# Designing a minibinder against thiamine diphosphokinase

The target, thiamine diphosphokinase from Rhodobacterales: MNRLIVSENEPITLLGGAPIDASLLAEGLRLAPKAVAADGGAKALFDHGHCPLAVIGDLDSLAPDLQAQVPAERLHRIAEQDSTDFEKCLSRIEAPLIVGVGFLGGRADHQMAVQSVLVRYAHQRCLLIGTQDIICVVPPQFALDLPVGTRVSLFPMAPTKVASQGLDWPTDGLEFSPSGQIGTSNRCNGKLVLAPENCSMLLILPRKFAEPVASALQCAPKWPAPL

The starting 79-residue binder: GKAKKRLLRALKKHFPDAKSDKELAELGKALVASGEHRPRLFVGLVAMEDAKPSARQEEKIEAAAEDMEEYVEEKKRRQ

Modelled complex:
């Protein structure tokens, strides 16, 4: 286990290098006003008059003059080349929820890497907010009241099964896999209840449900950390 | 319904000191939250919360009852 850099009893916002408009930043900070930056994500905070609790990464995408604005004790260089800045942050933060902003909507390869890390760190409660959608790993038990007709997408990152209730297209008995059966563009018809077999299922919902999902994740059990 | 009674009966076998159906349901949810991961039991316990379950919800409650009965039998074999 890596040494913790950030340990909080309240949700935190984690800022990444994908594009962040003012609306997206404001939503992240409204949900979680304490912020940590993954490398160059710190720029969005400084542009809006905020100072991060920590800046974590290899620091290759953060300009020296911006680095100088961070108190030295909050600047954490992690020079490892075999992990992304998102992973460097997730492995060094402890909080009841991590709200990720600036990880969706940029380069497709970066987003695919983010989703891979998200699943490998499924024991962390992490909600990614993009301009159109939110993404999280489905916890072992998840339940949420959503308006009837809400688009609900399930995308497996590895083989898995999901017991569910409240979906127009039932999932029970289906063997999901990333190159086979997927569950995109399903539709809610009652209280959404999900219980996946393992930590490999992504839940994707419209962005407007970020706050109720953030609350539901904090009430849900966590996946155990890997040994 | 019949599925709900079956699930509660199975829960009572594991939690014989429970004093109400409400307490049994809460103990069942605590069991699945902290113990062995049992997805079908969880979904059925949530479905049982509705006063008038739909036909699909009744199926989930029945599946949960079967899973809880299996869990009780597994515990007996380990004693």
């Amino acid at each position: 286990m890596n040494r913790l850099i950030v340990s909080e009893n309240e949700p935190i916002t984690l800022l990444g290098g994908a594009p962040i408009d003012a609306s997206l930043l404001a939503e992240g900070l409204r949900l979680a006003p304490k912020a940590v930056a993954a490398d160059g994500g710190a720029k969005a905070l400084f542009d809006h008059g905020h100072c991060p609790l920590a800046v974590i990464g290899d620091l290759d995408s953060l300009a020296p003059d911006l680095q100088a604005q961070v108190p030295a004790e909050r600047l954490h260089r992690i020079a490892e080349q075999d992990s992304t800045d998102f992973e460097k942050c997730l492995s060094r933060i402890e909080a009841p929820l991590i709200v990720g902003v600036g990880f969706l909507g940029g380069r497709a390869d970066h987003q695919m890497a983010v989703q891979s890390v998200l699943v490998r760190y499924a024991h962390q409660r992490c909600l990614l907010i993009g301009t159109q959608d939110i993404i999280c790993v489905v916890p072992p038990q998840f339940a949420l009241d959503l308006p009837v007709g809400t688009r609900v997408s399930l995308f497996p990152m590895a083989p898995t099964k999901v017991a569910s209730q409240g979906l127009d297209w039932p999932t029970d008995g289906l063997e999901f896999s990333p190159s086979g059966q997927i569950g995109t563009s399903n539709r809610c018809n009652g209280k959404l209840v999900l219980a996946p077999e393992n930590c490999s299922m992504l839940l994707i919902l419209p962005r407007k449900f970020a706050e109720p999902v953030a609350s539901a994740l904090q009430c849900a059990p966590k996946w155990p950390a890997p040994l | 319904g019949k599925a709900k009674k079956r699930l509660l009966r199975a829960l009572k076998k594991h939690f014989p000191d429970a004093k109400s159906d409400k307490e049994l349901a809460e103990l069942g949810k605590a069991l699945v939250a902290s113990g062995e991961h049992r997805p079908r039991l969880f979904v059925g316990l949530v479905a049982m919360e509705d006063a008038k379950p739909s036909a699909r919800q009744e199926e989930k409650i029945e599946a949960a009852a079967e899973d809880m009965e299996e869990y009780v039998e597994e515990k007996k074999r380990r004693q």

The site spans target strands carrying Phe142, Ala163 to Gln165, and Val193 to Pro196, with loops supplying Gln141, Pro170, Asp172, Lys191, Glu197 and Pro221. The binder's third helix lies against the strands, flanked by contacts from helix 2, a loop and helix 4. Residues numbered above 79 always belong to the target, and the rest to the binder.

Structures and outcomes alike are computed, so every verdict comes from prediction rather than experiment. Each trial modifies the best design so far and is compared with it; only improvements are carried forward.

## Trial 1

Q: What does K12R/A51G/Q79R do?

A: It is predicted to be harmless, with no real gain either. Position 12 in helix 1 and loop positions 51 and 79 make no steady target contact before or after, which probably explains the tolerance. The starting design stays.

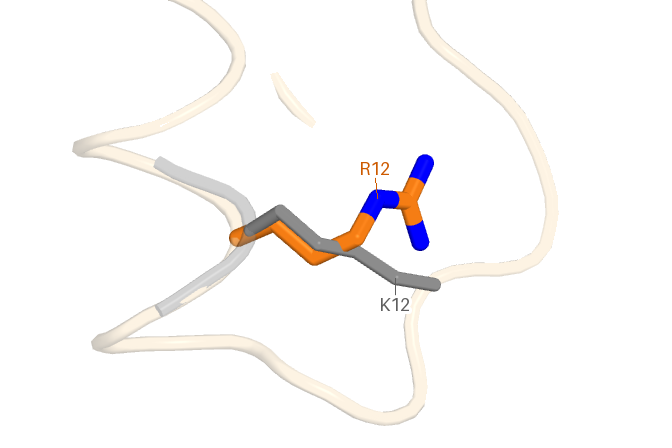
K12R, with no target residue close enough to draw; close-ups show old side chains in gray, new ones in orange and target residues in blue. Each close-up shows one of several predicted models, with close polar atoms joined by dashes; the description keeps to bonds found in a majority of the models.

## Trial 2

Q: How does F42H/K60L fare?

A: The pair is predicted to be very harmful, leaving no reliable binding arrangement. Phe42 in helix 3 normally rests against target Gln141, Phe142 and Val193, and histidine is smaller and more polar. Lys60 in helix 4 hydrogen-bonds to the Ser164 backbone, touches Gln165 and forms a salt bridge with Asp172. Leucine can make neither polar interaction. Either substitution could be responsible.

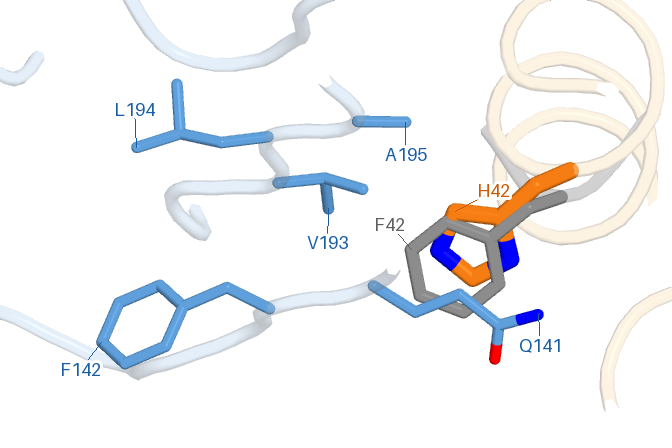
F42H beside target Gln141, Phe142 and Val193.

## Trial 3

Q: What follows from L31G/V32S/K60R?

A: Predicted to be helpful, this becomes the best design so far. Arg60 keeps the Ser164 and Asp172 interactions and adds a hydrogen bond to target Gln165, plausibly because arginine offers more donors. In helix 2, Ser32 hydrogen-bonds to Gln141, as the Val32 backbone did, while position 31 stays out of contact. Binder Lys29 and Ala33 also gain contact with Gln141, and Arg56 with Pro170. No single substitution can take the credit.

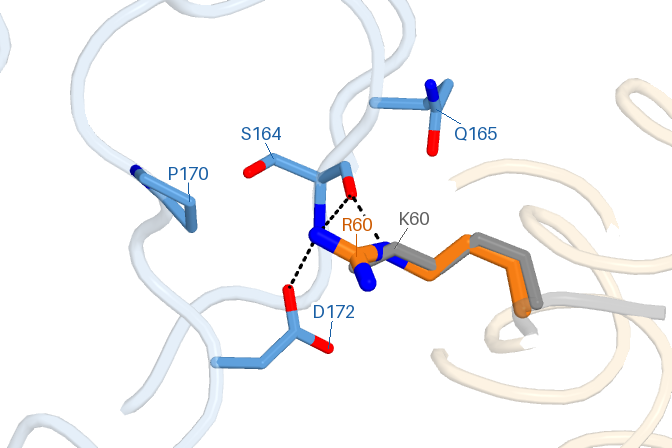
K60R with target Ser164, Gln165, Pro170 and Asp172.

## Trial 4

Q: What is the effect of S32T/V43L/R60L?

A: The prediction is strongly harmful, and the binder has no dependable placement. Val43 in helix 3 sits against target Ala163, Ser164 and Val193, where the longer leucine may fit poorly. Leu60 gives up arginine's charge and side-chain hydrogen bonds. Thr32 keeps the hydroxyl group of serine, Gln141's partner, but adds a methyl group.

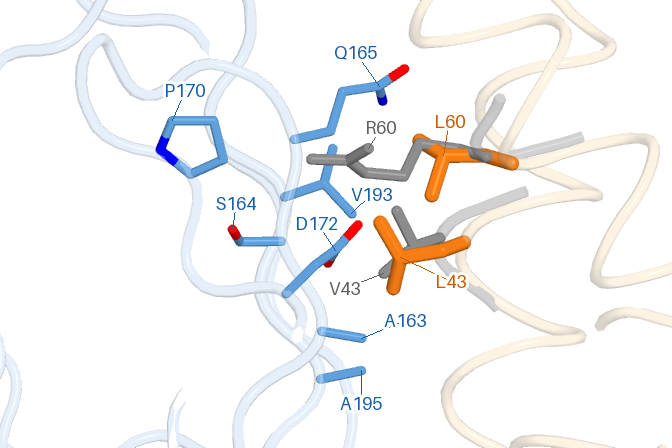
V43L/R60L near target Ala163, Ser164, Gln165, Asp172 and Val193.

## Trial 5

Q: And A33M/F42M?

A: This is predicted to be very harmful, with no convincing complex. Ala33 in helix 2 touches target Gln141 and Pro221, where methionine may be too large. At position 42, methionine stays nonpolar but lacks the flat, rigid ring that lies against Gln141 and Val193.

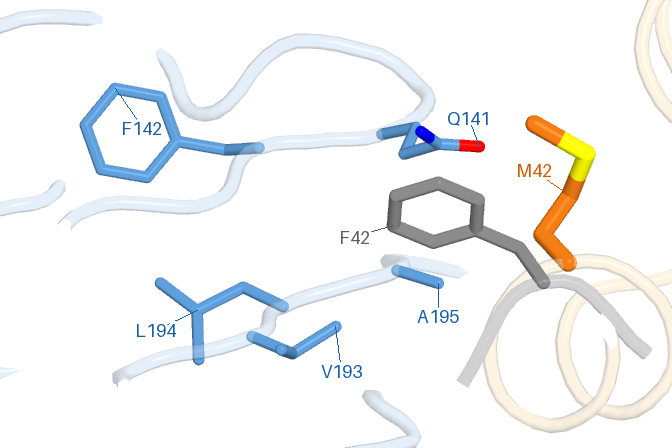
F42M beside target Gln141, Phe142 and Val193.

## Trial 6

Q: How does R40K/F42L compare?

A: It too is predicted to be severely harmful, and the docking becomes uncertain. Arg40 in helix 3 only grazes target Ala163, and lysine preserves its charge. Suspicion therefore falls more on Leu42, which may not fill the ring's space against Gln141 and Val193.

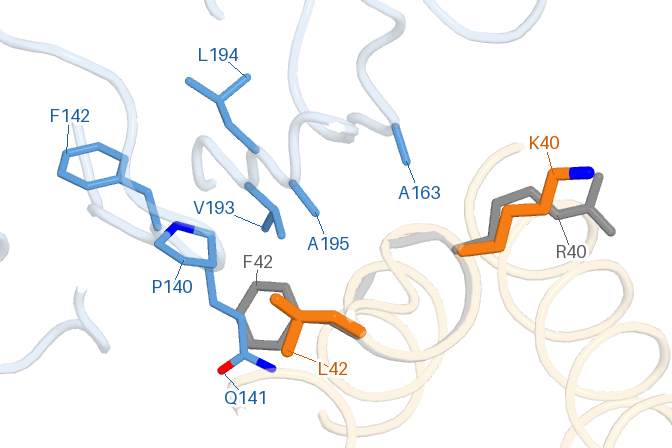
R40K/F42L laid onto the earlier pose, near target Gln141, Ala163 and Val193.

## Trial 7

Q: What happens with P39Y/F42Y/Q57G?

A: The set is predicted to be highly harmful, with no trustworthy pose. Tyrosine is far bulkier than Pro39, which meets target Ala195 and Glu197 from helix 3. Tyr42 keeps the ring but brings a hydroxyl toward a partly nonpolar surface. Gly57 removes the side chain touching Gln165 and may loosen helix 4.

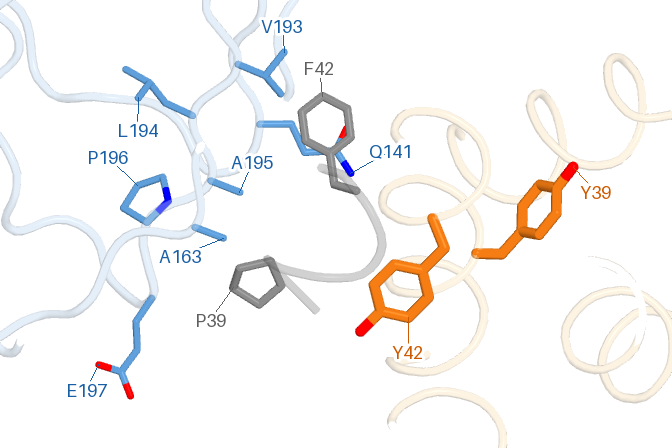
P39Y/F42Y laid onto the earlier pose, near target Gln141, Val193, Ala195 and Glu197.

## Trial 8

Q: What does A30E/Q57M do?

A: The pair is predicted to be helpful and is carried forward. Met57 lies against target Gln165 as glutamine did, and its nonpolar side chain may cover that residue's aliphatic portion better. Position 30 in helix 2 has no steady contact either way, though an indirect contribution from Glu30 is possible.

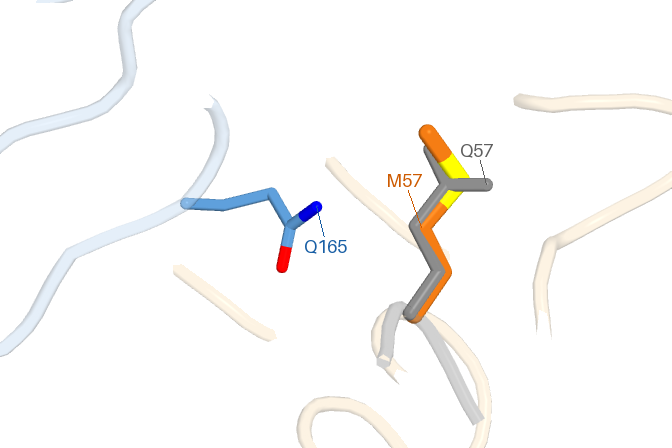
Q57M beside target Gln165.

## Trial 9

Q: How does P53F/A64V/Q79R fare?

A: A very harmful effect is predicted, and the binder loses its defined placement. None of the original residues steadily touches the target, so contacts do not explain this. Replacing loop Pro53, or putting β-branched valine into helix 4, might disturb the binder's own shape. Q79R was tolerated in trial 1.

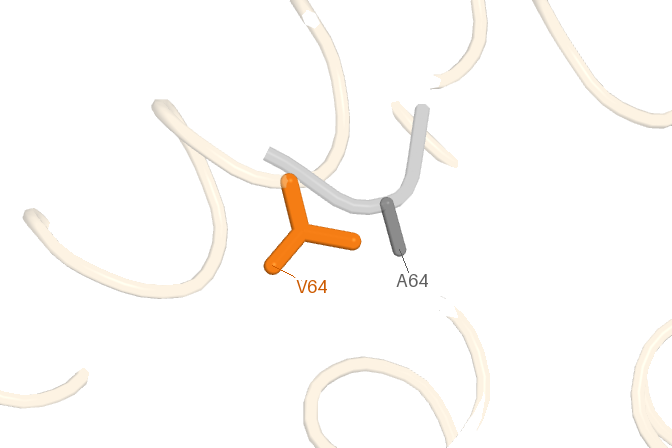
A64V, with no target residue close enough to draw.

## Trial 10

Q: What follows from H37L/K52N/A63E?

A: This is predicted to be helpful and becomes the best design so far. The contacts do not readily explain why. Loop residue His37 touched target Pro140 and Trp223 and hydrogen-bonded to the Pro196 backbone, whereas Leu37 makes no steady contact. Loop position 52 stays clear, and Glu63 in helix 4 approaches the similarly charged Asp172. Binder Ser32 and Arg60 lose their hydrogen bonds to Gln141 and Gln165, respectively. Phe42 does gain contact with Ala195, so helix 3 may sit better.

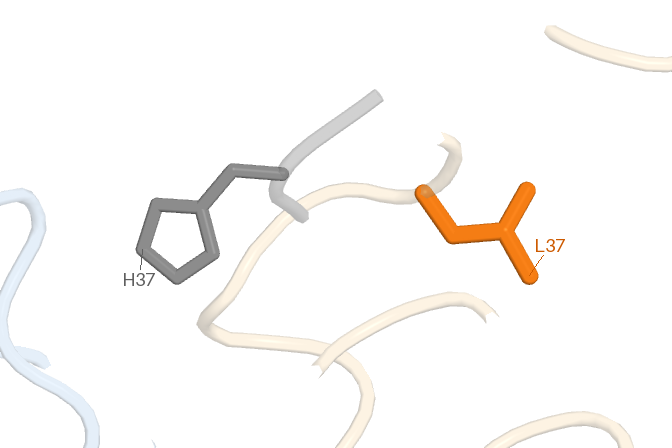
H37L, with the old binder laid onto the new pose and no target residue close enough to draw.

## Trial 11

Q: What is the effect of P39Y/V43G/R60Q?

A: It is predicted to be very harmful, yielding no reliable complex. Tyr39 may crowd target Ala195 and Glu197, while Gly43 removes the side chain against Ala163, Ser164 and Val193. Arg60 now only brushes Ser164, Gln165 and Asp172, but glutamine removes its positive charge near that aspartate.

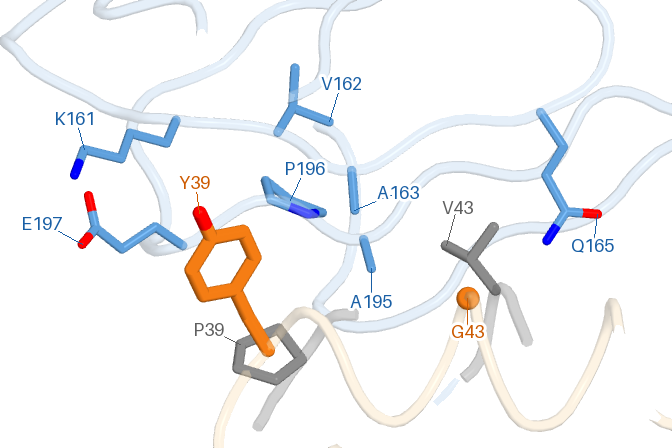
P39Y/V43G near target Ala163, Ala195 and Glu197.

## Trial 12

Q: And A33L/F42Q/R60L?

A: The prediction is strongly harmful, with the binder docked differently. Position 33 loses target Pro221, and position 42 loses Gln141, Val193 and Ala195. Leu60 now meets Gln141 instead of the Asp172 region. Polar glutamine is probably a poor replacement for the Phe42 ring, although all three substitutions may contribute.

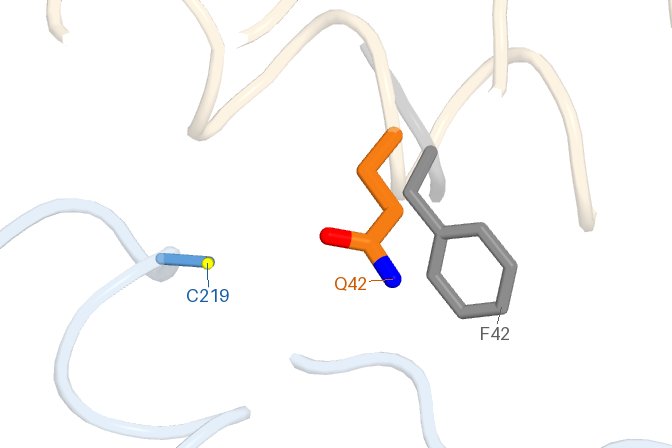
F42Q near target Cys219, with the old binder laid onto the new pose.

## Trial 13

Q: How does A33D/F42M/R60K compare?

A: These substitutions are predicted to be very harmful, and no clear pose emerges. Asp33 puts a charge where alanine met nonpolar target Pro221, and Met42 removes the ring from Gln141, Val193 and Ala195. Lys60 restores the starting residue and keeps the charge, making it a less likely cause.

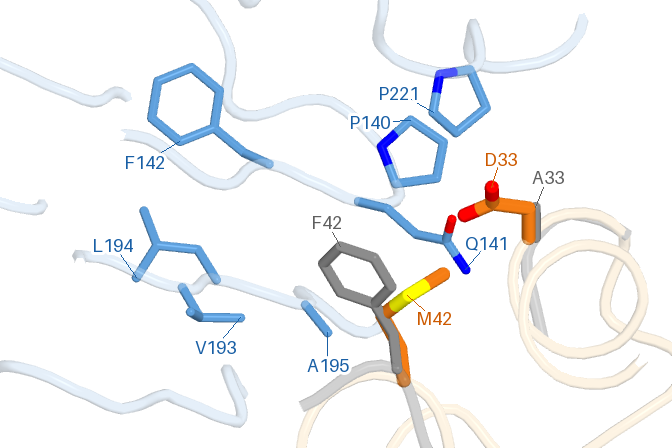
A33D/F42M laid onto the earlier pose, near target Gln141, Val193, Ala195 and Pro221.

## Trial 14

Q: What happens with K29Q/E49Y/R56N?

A: Severely harmful is the prediction, with the placement left uncertain. Lys29 has a backbone hydrogen bond with target Gln141, which glutamine could in principle keep. Glu49 in helix 3, initially paired with Lys191, has no steady contact to lose by this stage. Asn56 may be too short to reach Pro170 from helix 4 as arginine does, but the cause is unresolved.

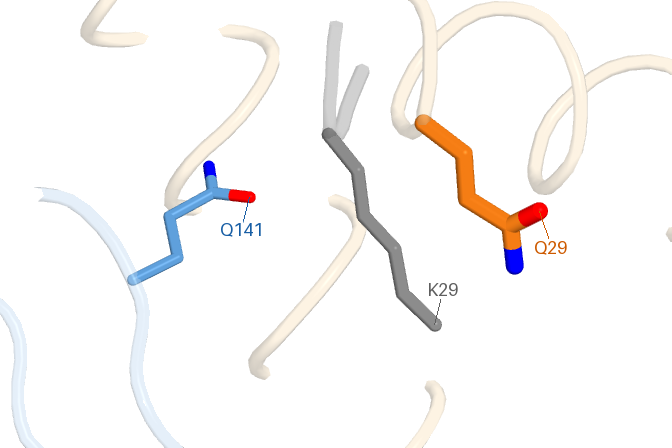
K29Q laid onto the earlier pose, beside target Gln141.

## Trial 15

Q: What does A51G/A64V do?

A: It is predicted to be harmful. Neither position steadily touches the target, yet in helix 4 Arg56 loses Pro170, Met57 loses Gln165, and Glu63 moves away from Asp172. Binder Ala33 regains Gln141. Since A51G was tolerated in trial 1, Val64 is the likelier cause, perhaps by shifting helix 4.

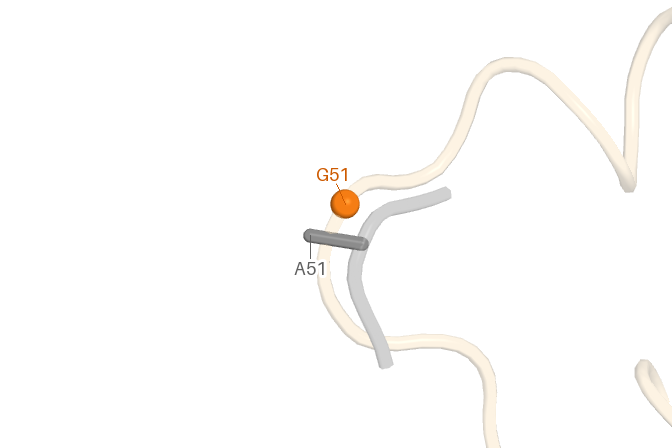
A51G, with no target residue close enough to draw.

## Trial 16

Q: How does E26Q/A64V fare?

A: This pair is also predicted to be harmful. Position 26 in helix 2 and position 64 remain out of contact, and the same contact changes appear as in trial 15. That strengthens the case against the shared Val64, which suits a helix less well than alanine, though it is never tested alone.

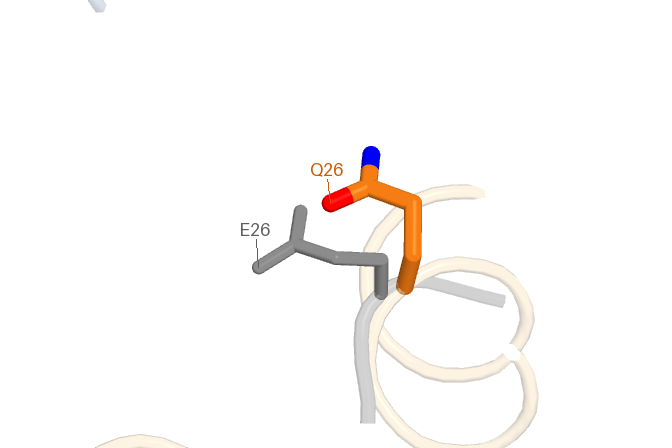
E26Q, with no target residue close enough to draw.

## Trial 17

Q: What follows from F42H/M57Y/R60E?

A: A very harmful result is predicted, without a dependable pose. His42 offers less nonpolar surface to target Val193 and Ala195, and Tyr57 is bulkier and stiffer than the methionine against Gln165. Glu60 adds negative charge near Asp172 and the binder's own Glu63. Any of these could contribute.

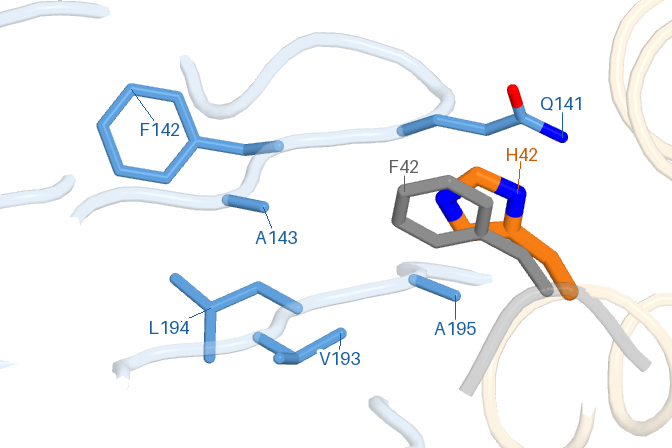
F42H laid onto the earlier pose, near target Gln141, Val193 and Ala195.

## Trial 18

Q: What is the effect of F42L/V43W/V46Y?

A: It is predicted to be highly harmful, with no convincing docking. All three residues lie in helix 3 and share target Val193, with Val46 also touching Lys191. Shrinking position 42 while swapping both valines for large aromatics probably spoils the fit against the strands.

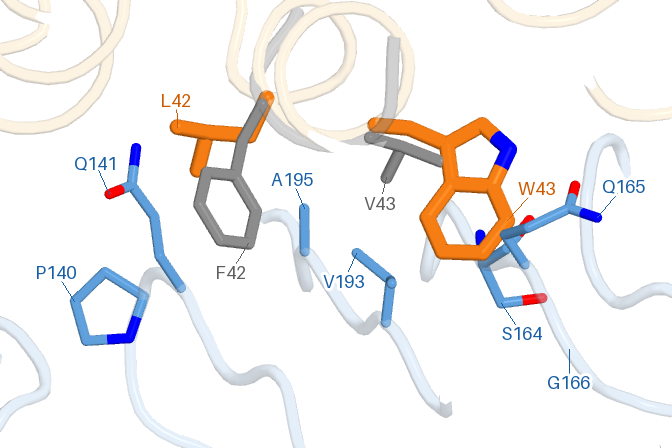
F42L/V43W laid onto the earlier pose, near target Gln141, Ser164, Val193 and Ala195.

## The final design

The overall best comes from trial 10 and carries A30E/L31G/V32S/H37L/K52N/Q57M/K60R/A63E. It is predicted to be far better than the start, with a confidently modelled interface.

Its sequence: GKAKKRLLRALKKHFPDAKSDKELAELGKEGSASGELRPRLFVGLVAMEDANPSARMEERIEEAAEDMEEYVEEKKRRQ

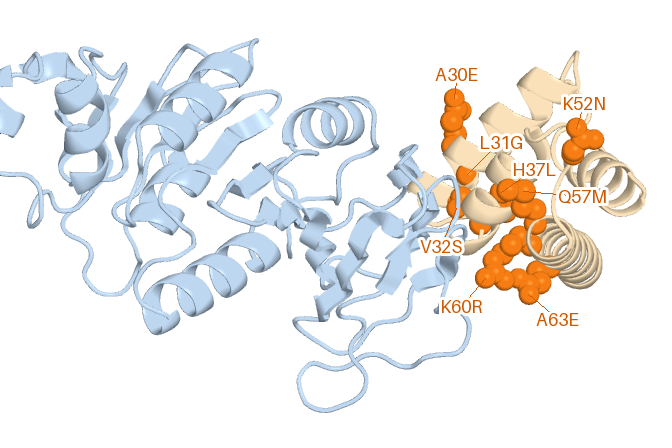
The final complex, with the target in pale blue, the binder in pale orange and side chains that differ from the start as orange spheres.

## What this target wants

The predictions favor a nonpolar face on binder helix 3: phenylalanine at 42 against target Gln141, Val193 and Ala195, compact valines at 43 and 46 around Val193, and proline at 39 against Ala195 and Glu197. Every variant replacing any of these fares much worse, although always alongside other substitutions.

At the edges, they favor small Ala33 against target Pro221, the Lys29 backbone bond to Gln141, long Arg56 against Pro170 and flexible Met57 against Gln165. Arginine at 60, near Asp172, is worth keeping, although its final contacts are faint. The contacts made by His37 appear dispensable.

The predictions argue against removing or altering the Phe42 ring, adding bulk at 33, 39, 43 or 46, putting glycine at 43, and dropping the positive charge at 60. They also argue against valine at 64, which seems to disturb the interface without touching the target.